Variants of a minibinder against an Alphaproteobacteria toxin

The target is a toxin from Alphaproteobacteria: MRRLLFTPAAQADLSDIWDYSAATWGVDQADLYIDAIRDVCLALADGRRPGLPVDVRAGYRKASAGSHMIYYREGGDHLAIVRILHGRQDTGRHLA

The starting minibinder is: MNKNMSESARLYLEELEIAKEVAEEKGLSEEEGFALFREVAQALADDPDYTPEKFERHIRKAA

Here is the predicted structure of the unmutated complex.
Amino acid sequence: MRRLLFTPAAQADLSDIWDYSAATWGVDQADLYIDAIRDVCLALADGRRPGLPVDVRAGYRKASAGSHMIYYREGGDHLAIVRILHGRQDTGRHLA
Amino acid sequence: MNKNMSESARLYLEELEIAKEVAEEKGLSEEEGFALFREVAQALADDPDYTPEKFERHIRKAA
């Protein structure tokens, strides 16, 4: 299993998602949504789930979780989560 | 933060508001409403023609 890392931007994305989910549905449901996202991240790092290429950004891959898309990069010994954005957001402007 | 909301946050909040409104109209619990939200969000994840109106129609149909 590769090491799973989150960039500061991805950490901020998760915090925002939790805040909005909790404000709408309560903390228990927000926790479940965040757990589902983290589970996808773990499956990607563990090789249990394939991601898709991001055509316009070499080296980036993506995988969906709920209403969000996880954007990540792979290294030899790690998988870095770079952003977690709503699936309908234009991705070309927001990837580093 | 909430005042300078990103496009991603705006899209997510719109979905949450729609799902919450429908759940309240149908008398669903918070747990039931959230499960419905997640089911519909997953069903539309690959939809190239997503709109908030389509999300609302699917939520109402599934409710």

All structures and effects on binding described here are computed predictions, not measurements.

Does K20Q make this binder stickier to the target? No, it is predicted to be about equally sticky. The binder's K20, in helix 1, rests against target T24 and W25 and hydrogen-bonds to the backbone of T24. Glutamine keeps only the packing against T24, so the lysine's other contacts appear dispensable. The starting sequence remains the best design so far.

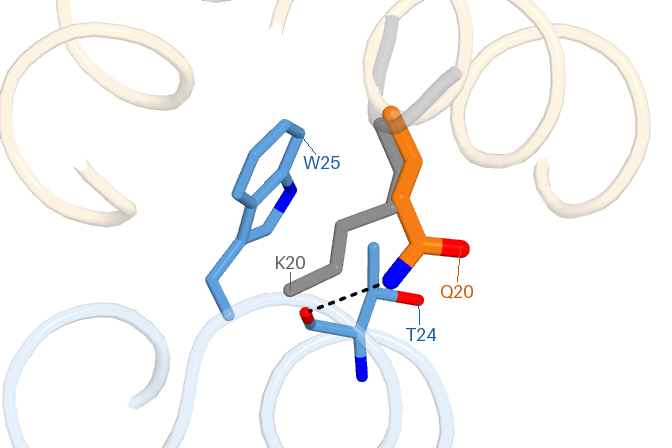
K20Q beside target T24 and W25, with the old side chain gray, the new one orange and target residues blue. Here and below, any dashes link polar atoms that lie close in one sampled model; the discussion ignores those that don't recur across predictions.

Would you expect G33L to push affinity up or down? Neither direction, the prediction suggests. Binder G33, in helix 2, only grazes target W25, whereas leucine settles against it. Covering an aromatic ring with a hydrophobic side chain often helps, but here it brings no clear benefit, and glycine stays.

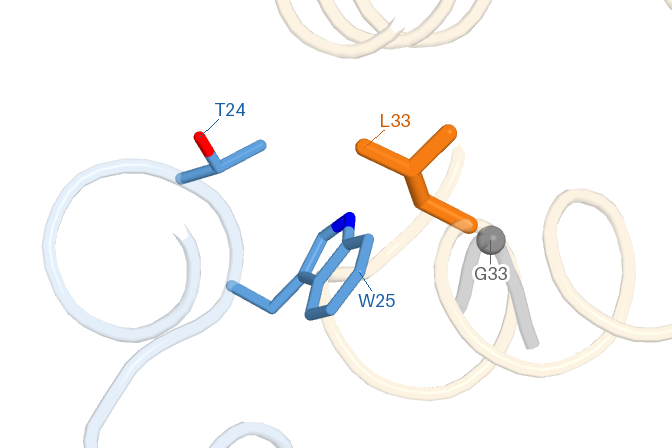
G33L with target T24 and W25.

What's the binding outcome of A45V? A large predicted improvement. Binder A45, in helix 2, hardly reaches target G66, while valine packs against target S64, S67 and H68. Its extra methyl groups plausibly fill space that alanine leaves empty. Elsewhere, binder Q42 gains hydrogen bonds to target S64 and the G66 backbone, and the backbone of binder L16 gains one to target W25, although binder Y12 loses its packing on target H86. This becomes the best design so far, and A45V is carried forward.

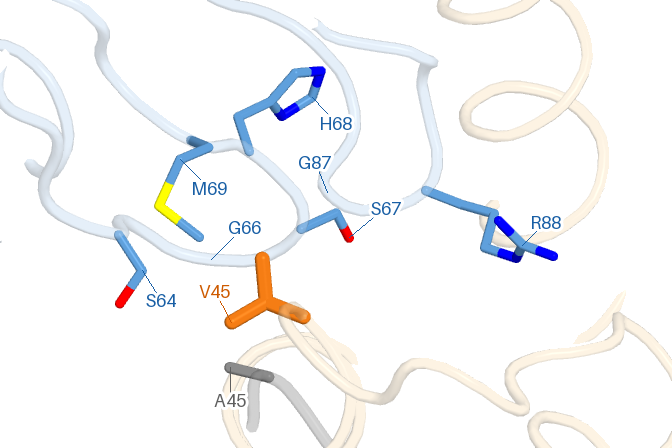
A45V among target residues including S64, G66, S67 and H68.

Does E15W sacrifice binding strength? Yes, a great deal of predicted strength is lost. Binder E15, in helix 1, hydrogen-bonds to target S67 and H86. Tryptophan lies against both but bonds to neither, suggesting that bulk cannot replace a carboxylate accepting hydrogen bonds from serine and histidine. Binder L16 also loses its packing and backbone bond with target W25. Glutamate stays.

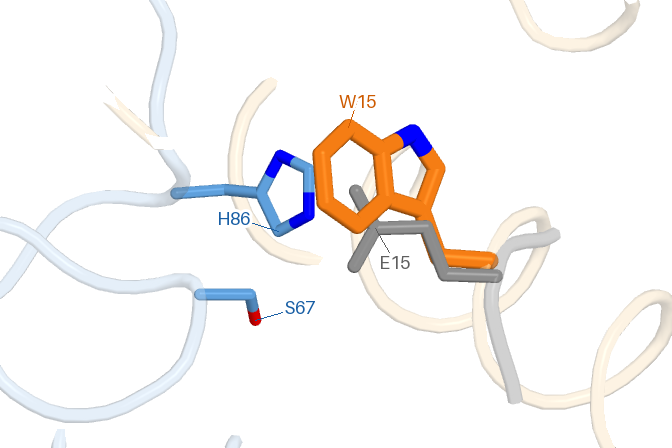
E15W with target S67 and H86.

Is the binder stickier with Q42F? No, it is modelled as less sticky. Binder Q42, in helix 2, hydrogen-bonds to target S64 and the G66 backbone. Phenylalanine has no polar group for that job and merely brushes G66, so this site seems to prefer a polar partner. The bond from binder L16 to target W25 disappears too, and the change is dropped.

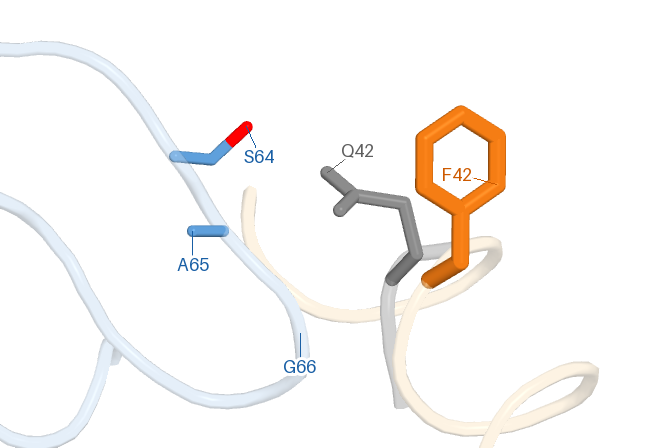
Q42F with target S64, A65 and G66.

Which way do you think A19V moves affinity? Down, by prediction. At this helix 1 position, alanine and valine both make only glancing contact with target W25, so the local contacts do not explain the result. The cost may be indirect: binder F34 and F37 gain packing, but binder Y12 parts from target S67, binder R38 parts from target Y33, and binder L16 loses its bond to target W25. Alanine is kept.

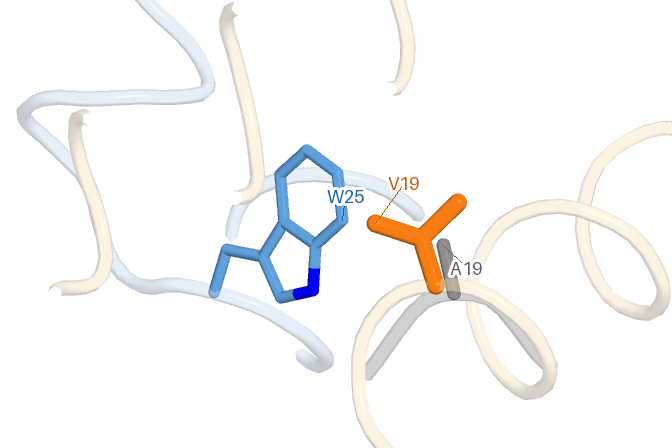
A19V beside target W25.

What does E15T do to binding? It brings a large predicted reduction. The glutamate it replaces bridges target S67 and H86, and threonine, though able to form hydrogen bonds, is probably too short to do the same. This design yields no reliable bound structure, so its contacts cannot be checked. It is set aside.

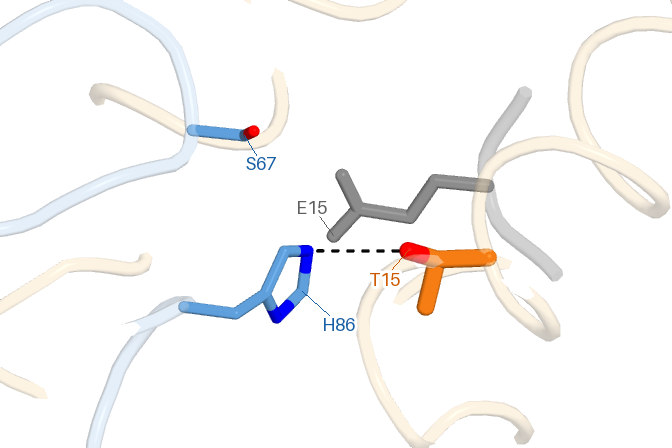
E15T with target S67 and H86.

Does L11M cost any binding strength? No, computed strength is preserved. Leucine and methionine at this helix 1 position both lie against target H86 and R88. Either hydrophobic chain seems able to cover that surface, and with nothing gained, leucine remains.

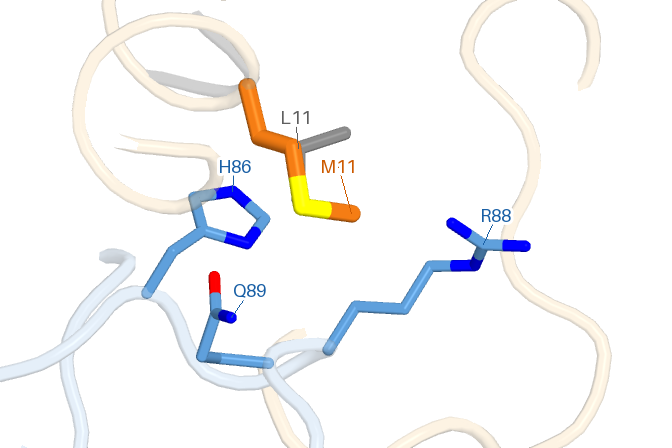
L11M with target H86, R88 and Q89.

Does A41T give a stickier binder? No, it is predicted to be far less sticky. Binder A41, in helix 2, sits against target S67, whereas threonine only skims G66 and S67. The neighboring binder Q42 loses its hydrogen bond to target S64, and binder L16 and K20 lose contacts with target W25. Despite some new packing elsewhere, a branched side chain may keep the helix from seating closely. Alanine stays.

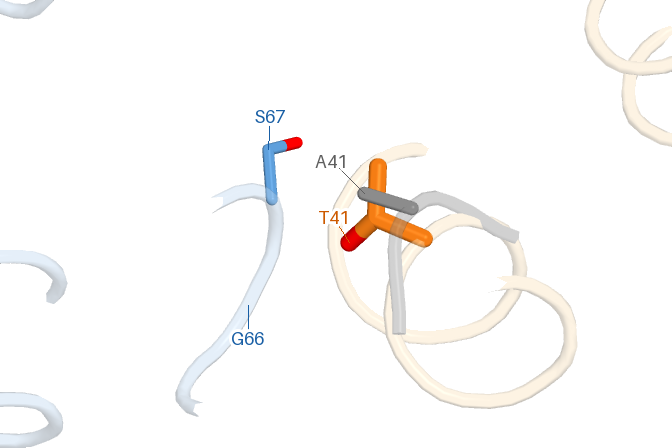
A41T with target G66 and S67.

Would you say E15V raises or lowers affinity? It lowers the predicted affinity sharply. Valine's short, nonpolar side chain cannot make glutamate's hydrogen bonds to target S67 and H86. The variant cannot be placed on the target with confidence, but aromatic, small polar and small hydrophobic replacements have all fared badly, which points to those bonds as important. Glutamate is retained.

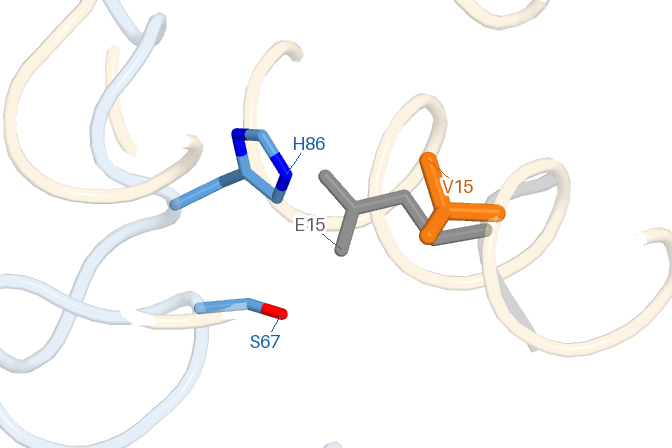
E15V laid onto the earlier design's pose, with target S67 and H86.

How does binding fare with A19F? The prediction is a reduction. Where alanine scarcely meets target W25, phenylalanine packs against both T24 and W25. However, binder L16 loses its backbone bond to that tryptophan, and binder K20 its packing there. Together with A19V, this suggests that larger side chains here unsettle neighboring contacts. The change is not kept.

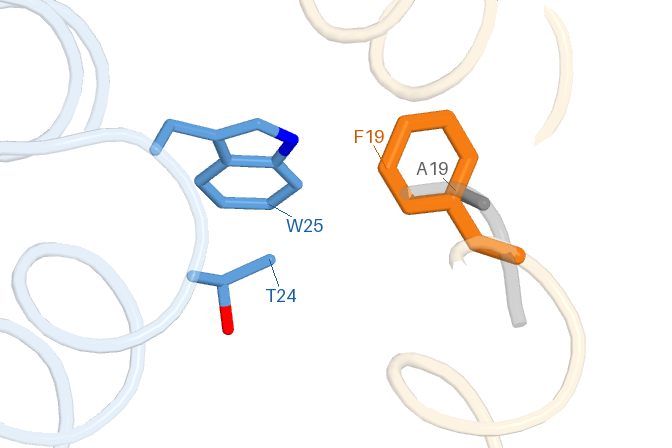
A19F with target T24 and W25.

Is binding strength given up with L13F? No, it is expected to hold. Binder L13, in helix 1, leans on target Y20, and phenylalanine does likewise. An aromatic partner apparently offers that tyrosine no more than an aliphatic one, so leucine stays.

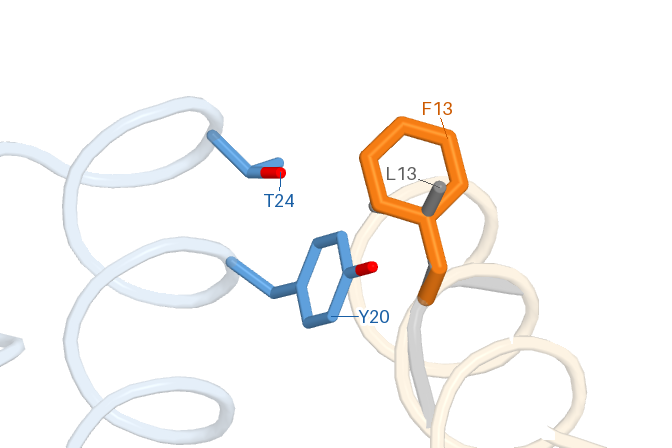
L13F with target Y20 and T24.

Will G33A make the binder stick better? No, it is computed to stick less well. Alanine, like glycine, is only just in touch with target W25. Simple crowding is an unlikely cause, since the larger leucine is tolerated. The bond from binder L16 to target W25 is again lost, which may contribute, but the local contacts offer no explanation. Glycine remains.

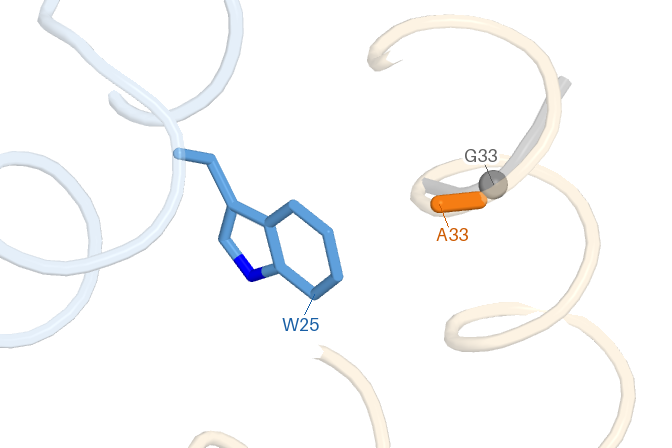
G33A beside target W25.

Where does A9T send affinity, up or down? Neither way, as modelled. Alanine and threonine in this part of helix 1 both rest on target Y20. Binder Y12 loses its packing on that tyrosine, and binder E7 its salt bridge to target R93, without evident net cost. The best design so far still carries only A45V.

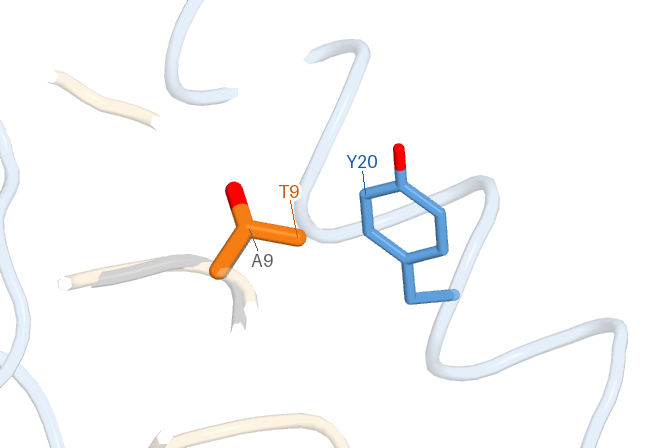
A9T beside target Y20.

What's the outcome for binding with Y50W? A predicted improvement. Binder Y50, in a loop, packs against target H86 and R88. Tryptophan keeps both contacts and adds a hydrogen bond from its backbone to R88, while the salt bridge between binder E7 and target R93 is lost. The broader indole ring may better cover the flat histidine and arginine groups. The best design so far is now A45V+Y50W.

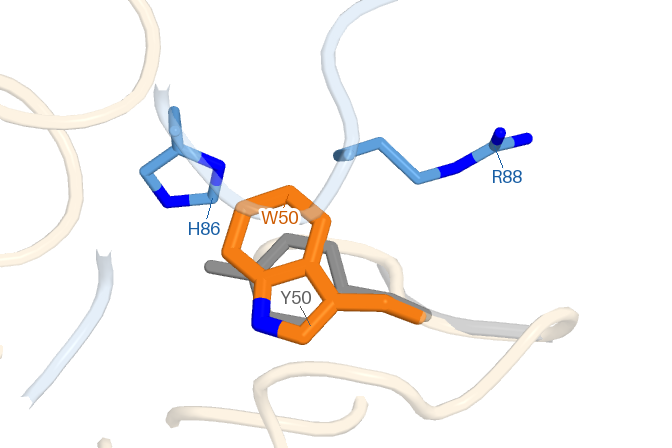
Y50W with target H86 and R88.

Does W50F, made in that design, sacrifice binding strength? Yes, predicted strength falls. Phenylalanine keeps the packing on target H86 and R88 and even the backbone bond to R88, so no lost contact accounts for the drop. That bond alone is therefore unlikely to explain tryptophan's advantage, whereas ring size would fit its lead over both tyrosine and phenylalanine. Tryptophan stays.

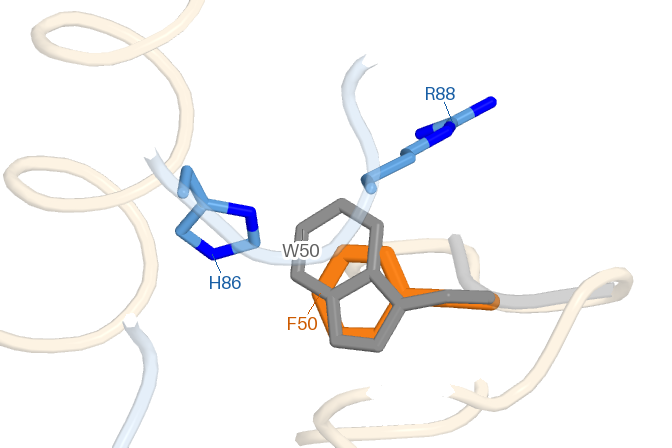
W50F with target H86 and R88.

The best design overall is A45V+Y50W, which has a confidently modelled interface and is predicted to bind far better than the start: MNKNMSESARLYLEELEIAKEVAEEKGLSEEEGFALFREVAQALVDDPDWTPEKFERHIRKAA

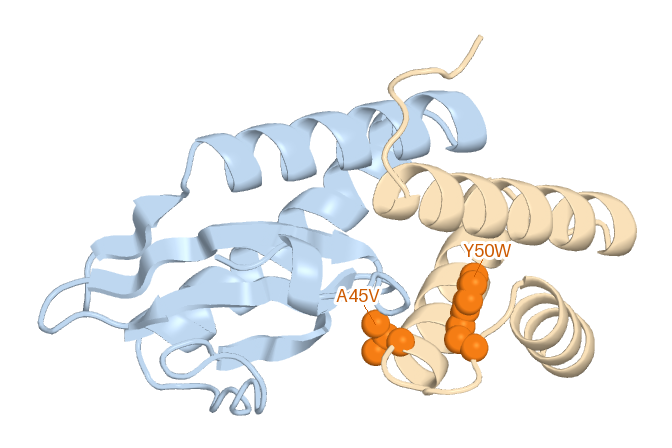
The whole final complex, with the target pale blue, the binder pale orange and the side chains changed by A45V+Y50W as orange spheres.

So what does this target want from a binder? Around target S64 to H68 and H86 to R88, the predictions favor glutamate at binder position 15 and glutamine at 42 for hydrogen bonds, a small alanine at 41, valine at 45 for close packing, and a broad tryptophan ring at 50. Against the target's helices, binder Y12, L16 and F34 supply much of the modelled packing, though they are never varied here. Binder positions 9, 11, 13 and 20 each tolerate the one replacement tried.

The predictions argue against replacing binder E15, putting phenylalanine at 42, or enlarging the alanines at 19 and 41, and at 33 they prefer glycine or leucine to alanine. Many of the poorer designs lose the bond between the backbone of binder L16 and target W25, so the predictions seem to favor added packing that leaves the existing hydrogen bonds in place.